# Mutations in a nanobody designed against a RusA-like resolvase

A tryptophan sat in the middle of the modelled site on the target, a RusA-like resolvase. It shared a helix with a leucine and several charged residues, alongside a short strand.

Target sequence: MSPEHTLALDWTSPPLTENQRLNRWERARRVRDVRATTALWGRRIRGARRVEVILTWVVADARKRDEDNVVPTLKALCDGLVDAGVVPDDTPRYMVKRMPVVALRRGARPHMELLVRVLDVPTSDVSASMTTEANASQRKAEA

Starting nanobody (VHH) sequence: DVQLQASGGGSVQAGGSLRLSCVASQNLFGNYVMGWYRQVPGSQRERVALIFDEDPYYAGSVEGRFTISRDNAKNSIYLQMNNLKPEDSAVYYCRALGEGAYWGQGTQVTVSS

This is the structural model for those sequences.
């Protein structure tokens, strides 16, 4: 069972962004198409109790790009992973969604990559790991 | 490196049928989403159909008319295109998505009125 699964995406730029000006029908179509990609691909990922999801936008120049603008693409891809049955839902209990990464590779064609990492947490070790994360979350909630 | 070879394009009258084939140079089963895209000159490639395992996905414009299938023993996918319309005229490209992203060369489909 592989702990890591990689999907190469040949999008030179994110199909969905925060600052995009699309009519609602065009945006809905793009969401459906992006979501369908991982709804099919994600079916290869079996037996996961929890996953980490990292979307990388590979670029060829050092022009400044705002990673926040890539989040809508990540959201649609993650919704597709839930559709595929990888995990029951996209809450932090099941899915760790990392901030998208802009990675410079000079000479490469611009594209995107999705990494899904299976978080293999044995049942006996879950409480120790969950306690550390719960303490951090609990401090925020109590503030 | 993965190579995809598409074939089966041609010219037909509206209402006719064609079957496209795409052969992969190696076994992609279990790890890749495969499918078909098409392109009209001056436009971006658009998704026509995808398949993973036995589960297909179709663009709304072709649903009910096109059927995607695969033959694991031959490392192949197929697109059966029925009730063809002039707006289906395009270059059709085979696609594989997994740990890499690969395109086949195009095969021309021309549907005349």
């Amino acid at each position: 069972m592989s702990p890591e699964h990689t999907l190469a995406l040949d999008w030179t730029s994110p199909p969905l962004t925060e600052n995009q000006r699309l009519n609602r029908w065009e945006r809905a179509r793009r969401v459906r198409d992006v979501r369908a990609t991982t709804a099919l691909w994600g079916r290869r990922i079996r037996g996961a109790r929890r996953v980490e999801v990292i979307l990388t936008w590979v670029v060829a120049d050092a022009r400044k790009r705002d990673e926040d603008n890539v989040v809508p693409t990540l959201k649609a891809l993650c919704d597709g992973l839930v559709d595929a049955g990888v995990v029951p839902d996209d809450t932090p209990r099941y899915m760790v969604k990392r901030m998208p990464v802009v990675a410079l590779r000079r000479g490469a064609r611009p594209h995107m990559e999705l990494l899904v990492r299976v978080l293999d947490v044995p049942t006996s070790d879950v409480s120790a790991s969950m306690t550390t994360e719960a303490n951090a979350s609990q401090r925020k909630a109590e503030a | 490196d993965v190579q995809l070879q598409a074939s089966g394009g041609g010219s037909v009258q509206a209402g006719g049928s064609l079957r496209l084939s795409c052969v992969a140079s190696q076994n992609l089963f279990g790890n890749y989403v495969m499918g078909w895209y098409r392109q009209v000159p001056g436009s971006q490639r658009e998704r026509v159909a995808l398949i993973f395992d036995e589960d297909p996905y179709y663009a709304g414009s072709v649903e009910g008319r096109f059927t995607i299938s695969r033959d694991n023993a031959k490392n192949s996918i197929y697109l059966q295109m029925n009730n063809l319309k002039p707006e289906d005229s395009a270059v059709y490209y085979c696609r594989a998505l997994g740990e890499g992203a690969y395109w086949g060369q195009g095969t021309q489909v021309t549907v005349s009125s």

All structures and effects on binding were computational predictions, not measurements. Residues were numbered sequentially along each chain rather than by an antibody scheme. Each design was compared with its parent, the best design up to that point.

## Y57R/L97I/G100N

Y57R/L97I/G100N was expected to reduce affinity. The parent's Y57, in CDR2, hydrogen-bonded to target D33 and rested against A36, whereas L97 and G100 in CDR3 only grazed the strand. Losing the tyrosine was a plausible cause, but the design could not be placed reliably.

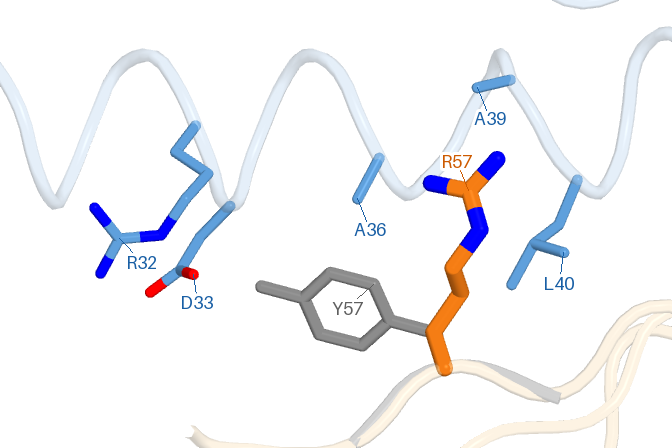
Y57R overlaid on the parent's pose near target D33 and A36, with the old side chain gray, the new one orange and target residues blue. Dashes in these pictures mark polar contacts in a single prediction; only those that persist from model to model count as bonds in the text.

## N31G

N31G was expected to leave affinity about the same, and was not kept. Glycine removed a CDR1 hydrogen bond to target R44, suggesting that this bond contributed little.

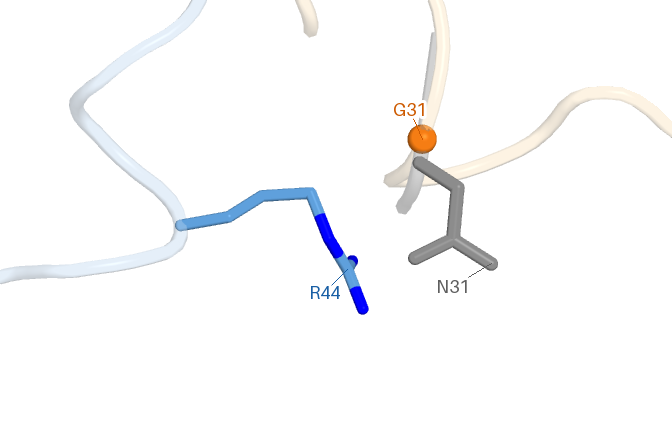
N31G beside target R44.

## L97Q/G98F

Lower affinity was expected from L97Q/G98F. The backbone of the parent's G98 hydrogen-bonded to that of target A8. A phenyl ring may have obstructed this close approach, although the pose was uncertain and L97Q could have contributed.

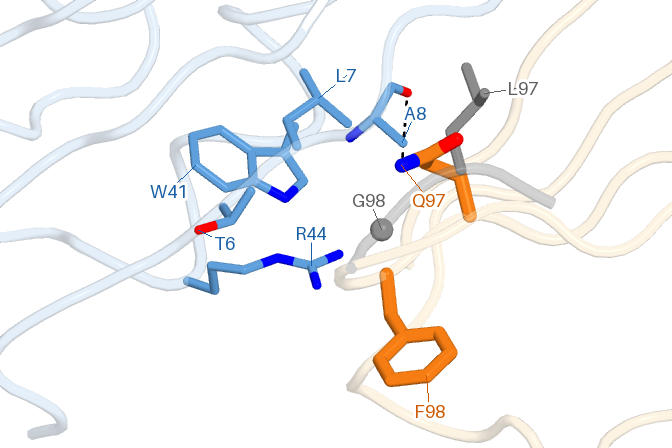
L97Q/G98F near target L7, A8 and W41.

## D55S/Y57R

D55S/Y57R was expected to reduce affinity. It replaced both D55, which formed a salt bridge with target R43, and the tyrosine contacting target D33 and A36. No dependable pose emerged, but arginine may have been a poor neighbour for target R32.

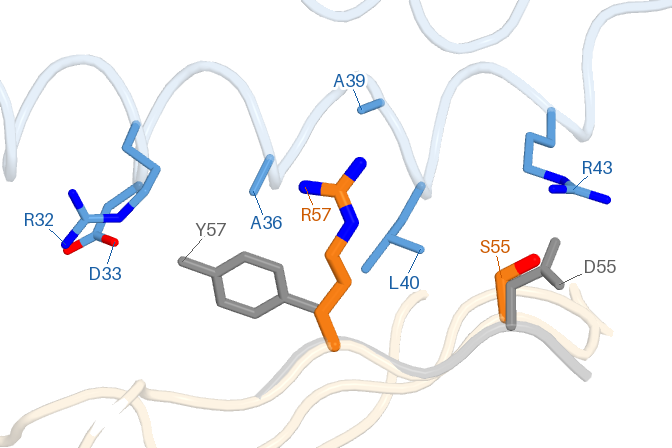
D55S/Y57R overlaid on the parent's pose near target R32, D33, A36 and R43.

## G98E

G98E was expected to lower affinity. Lacking a side chain, glycine lets backbones approach closely, as the parent's did at target A8. Glutamate perhaps crowded that pairing, as phenylalanine may have done, though the model was too uncertain to show it.

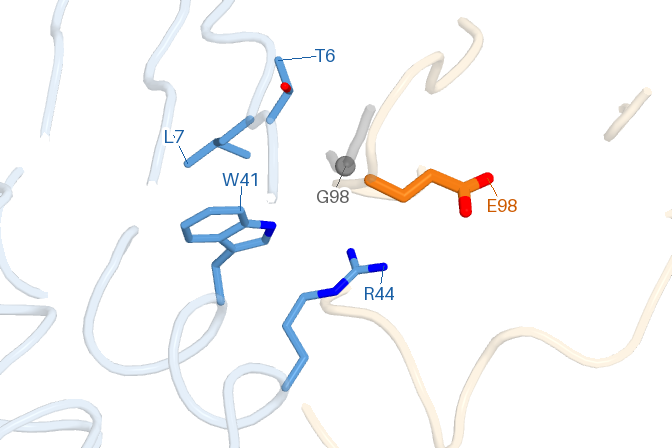
G98E near target T6, L7, W41 and R44.

## Y57F/A101N

For Y57F/A101N, the expectation was reduced affinity. Phenylalanine lacked the hydroxyl for bonding to target D33, and asparagine put a polar amide where A101 had lain against target A8. Without a reliable pose, either mutation remained suspect.

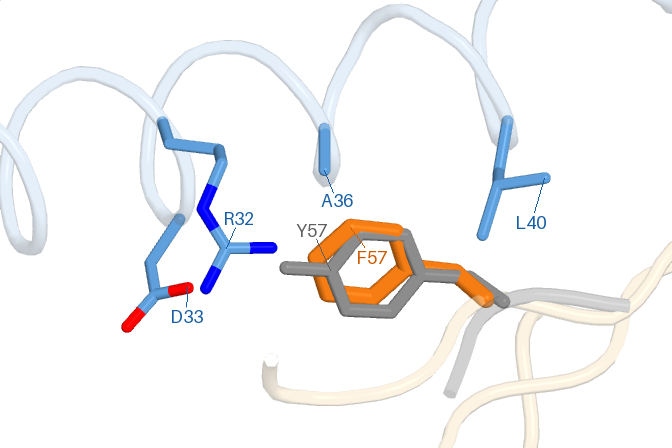
Y57F near target R32, D33 and A36.

## L97W

L97W was expected to reduce affinity. The parent's leucine only brushed target L7, A8 and W41, but light contact need not mean room for an indole ring. Crowding remained an inference, since the complex was not confidently modelled.

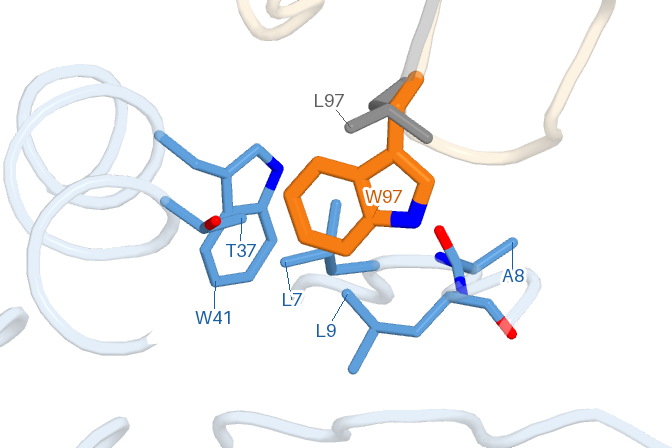
L97W overlaid on the parent's pose near target L7, A8 and W41.

## N31L/D55N/Y57L

N31L/D55N/Y57L was expected to weaken affinity. It removed the side chains that hydrogen-bonded to target R44 and D33 and neutralized the partner of target R43. The pose was uncertain, and the three effects could not be separated.

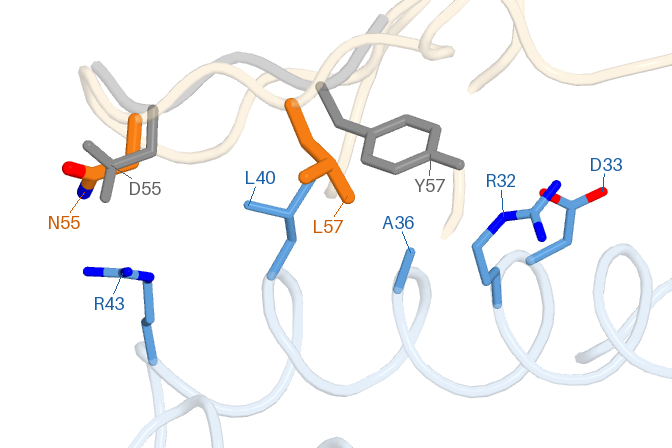
D55N/Y57L near target D33, A36 and R43.

## F52Y/D55G

Reduced affinity was expected for F52Y/D55G. The parent's F52 nestled against target L40, R43 and R44, where an added hydroxyl may have fitted poorly. Glycine also removed the charge that paired with R43, and no trustworthy pose distinguished these explanations.

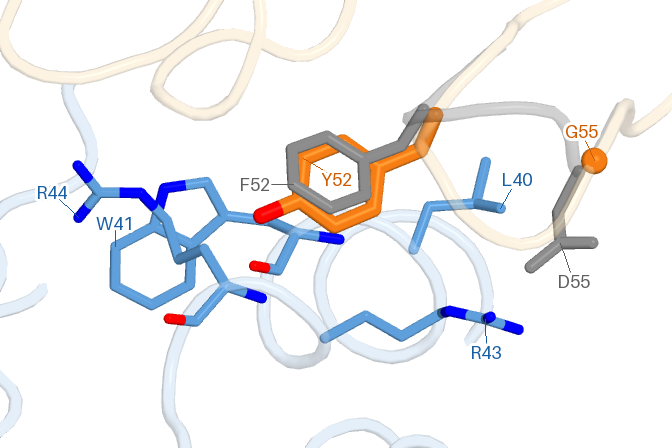
F52Y/D55G overlaid on the parent's pose near target L40, R43 and R44.

## F52K

F52K was expected to reduce affinity. A flexible, positive side chain replaced the ring lying against target L40, R43 and R44. Lost packing and charge repulsion were both plausible, though the binder's placement was unresolved.

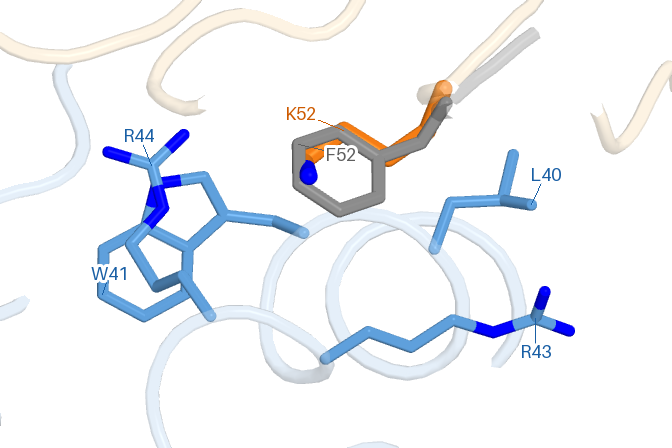
F52K near target L40, W41, R43 and R44.

## D55E

D55E was expected to make little difference to affinity, so the starting design remained the parent. Glutamate preserved the salt bridge and packing with target R43 and also reached L40, without evident benefit.

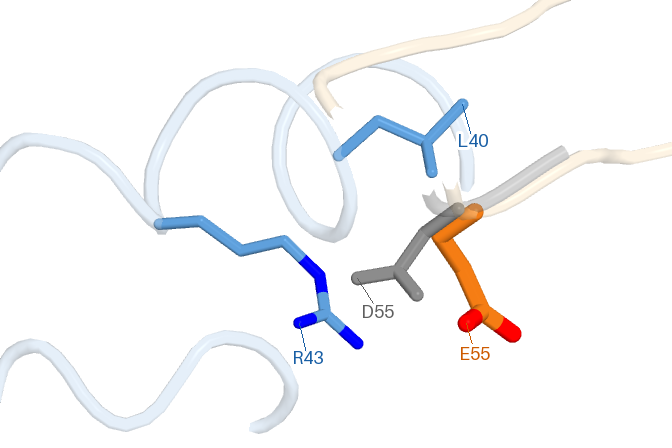
D55E beside target L40 and R43.

## L28I/A101I

L28I/A101I was expected to enhance affinity greatly and became the parent. Where A101 had met only target A8, the branched, hydrophobic isoleucine lay across A8, L9 and D10. Binder Y58 also gained a backbone hydrogen bond to target R32, and binder L97 settled against target L7. Position 28 in CDR1 made no steady contact before or after. Fuller coverage of the strand was therefore the likelier explanation, although neither mutation was tested alone.

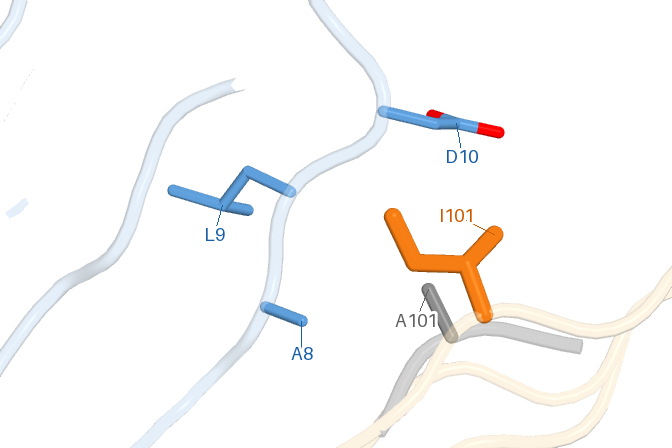
A101I beside target A8, L9 and D10.

## L50W/F52Y/E99Y

L50W/F52Y/E99Y was expected to reduce affinity sharply. In the parent, L50 and F52 both pressed against target L40. The mutated binder adopted a different pose: its Y52 lay on a patch including target V71 and L74, its Y99 hydrogen-bonded to target D79, and its W50 hardly reached the target. The larger rings may not have fitted the original site, and the new contacts apparently did not compensate.

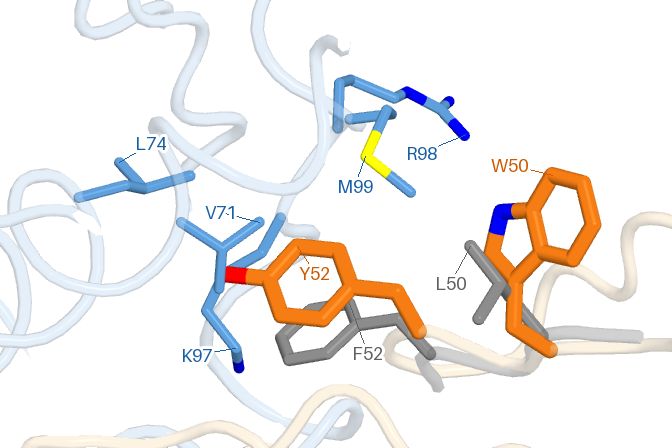
L50W/F52Y near target V71, L74 and M99, with the parent overlaid on this design's pose.

## I51V

I51V was expected to enhance affinity and was carried forward. Both side chains only skimmed target L40, while the recently gained contacts of binder Y58 and L97 disappeared. The contacts did not explain the improvement.

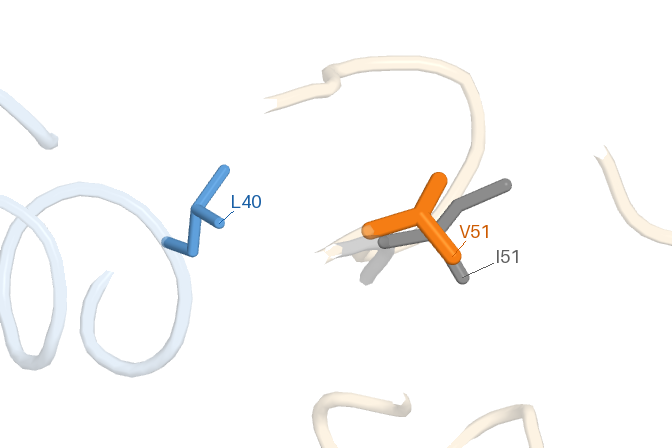
I51V near target L40.

## G100K

Enhanced affinity was expected from G100K, which became the parent. Lysine, like glycine, scarcely touched target A8, but binder L97 regained its packing against target L7. The benefit may thus have been indirect, through the conformation of CDR3.

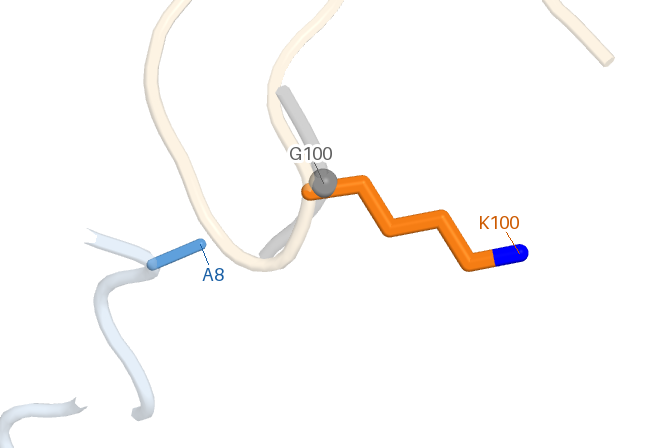
G100K near target A8.

## V51I

V51I was expected to leave affinity essentially unchanged, and valine was retained. Contact with target L40 stayed marginal. This neutral reversal suggested that valine's earlier advantage was fragile or depended on the surrounding sequence.

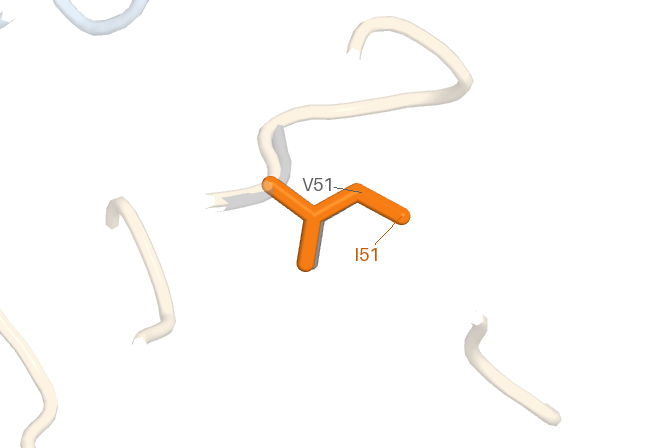
V51I, with no target residue close enough to be drawn.

## E54G/D55G/P56T

E54G/D55G/P56T was expected to enhance affinity and was kept. The salt bridge from binder D55 to target R43 was lost, and the new residues made only glancing contacts. However, binder D53 gained packing and a backbone hydrogen bond with R43, and binder F52 now reached target W41. Adding glycines and removing a proline perhaps let CDR2 settle more closely on the helix, though no single mutation could be credited. The tolerance of D55G here also pointed toward tyrosine as the difficulty in F52Y/D55G.

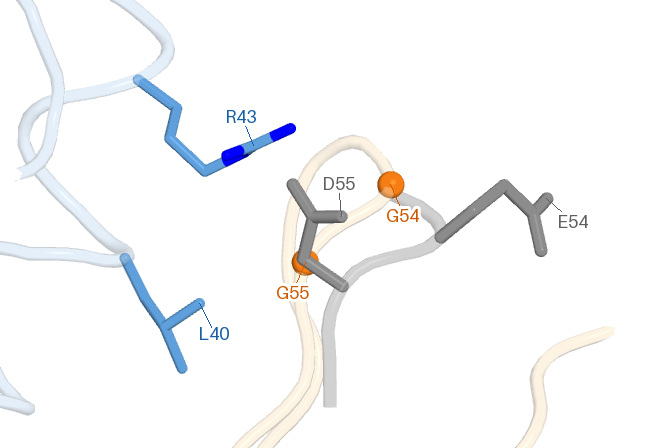
E54G/D55G near target L40 and R43.

## F52H/I101A

A large reduction in affinity was expected from F52H/I101A. Smaller, more polar histidine replaced the ring contacting target L40, W41, R43 and R44, while alanine shortened the side chain spanning target A8 to D10. Packing probably suffered on both helix and strand, but no reliable pose was available to confirm it.

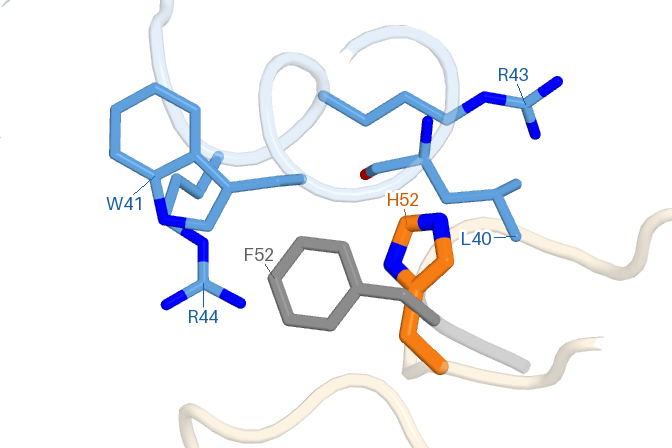
F52H near target L40, W41, R43 and R44.

## L28I/I51V/E54G/D55G/P56T/G100K/A101I

The best design overall carried these accumulated mutations. Its interface was confidently modelled, and its predicted affinity was far higher than that of the starting nanobody.

Final sequence: DVQLQASGGGSVQAGGSLRLSCVASQNIFGNYVMGWYRQVPGSQRERVALVFDGGTYYAGSVEGRFTISRDNAKNSIYLQMNNLKPEDSAVYYCRALGEKIYWGQGTQVTVSS

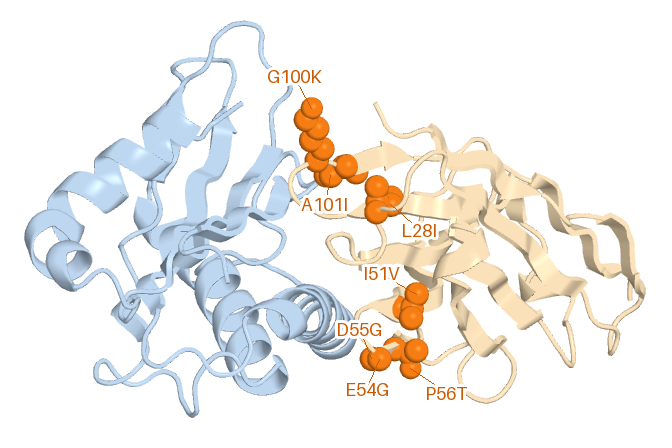
The final complex, with the target pale blue, the binder pale orange and side chains differing from the start as orange spheres.

On the target's helix, the predictions favored nonpolar packing around L40 and W41, supplied by binder V33, L50 and F52. Every design that replaced F52 or Y57 fared worse, although only F52K was tested alone. Tyrosine at 57 offered both a ring against target A36 and hydrogen bonds to R32 and D33. Binder D53 contacted target R43 and formed a salt bridge with R46. Framework residues R47 and W103, never varied, hydrogen-bonded to the target's helix and to its D10, respectively.

Along the strand, the predictions favored glycine at binder position 98 for backbone pairing, leucine at 97 and the broader hydrophobic reach of isoleucine at 101. Lysine at 100 and a presumably more flexible stretch at 54–56 were also favored, while the side-chain bonds of binder N31 and D55 appeared dispensable. The predictions argued against polar or charged replacements at 52, losing the tyrosine at 57, tryptophan at 97, large side chains at 98, and introducing bigger aromatic residues together at 50, 52 and 99.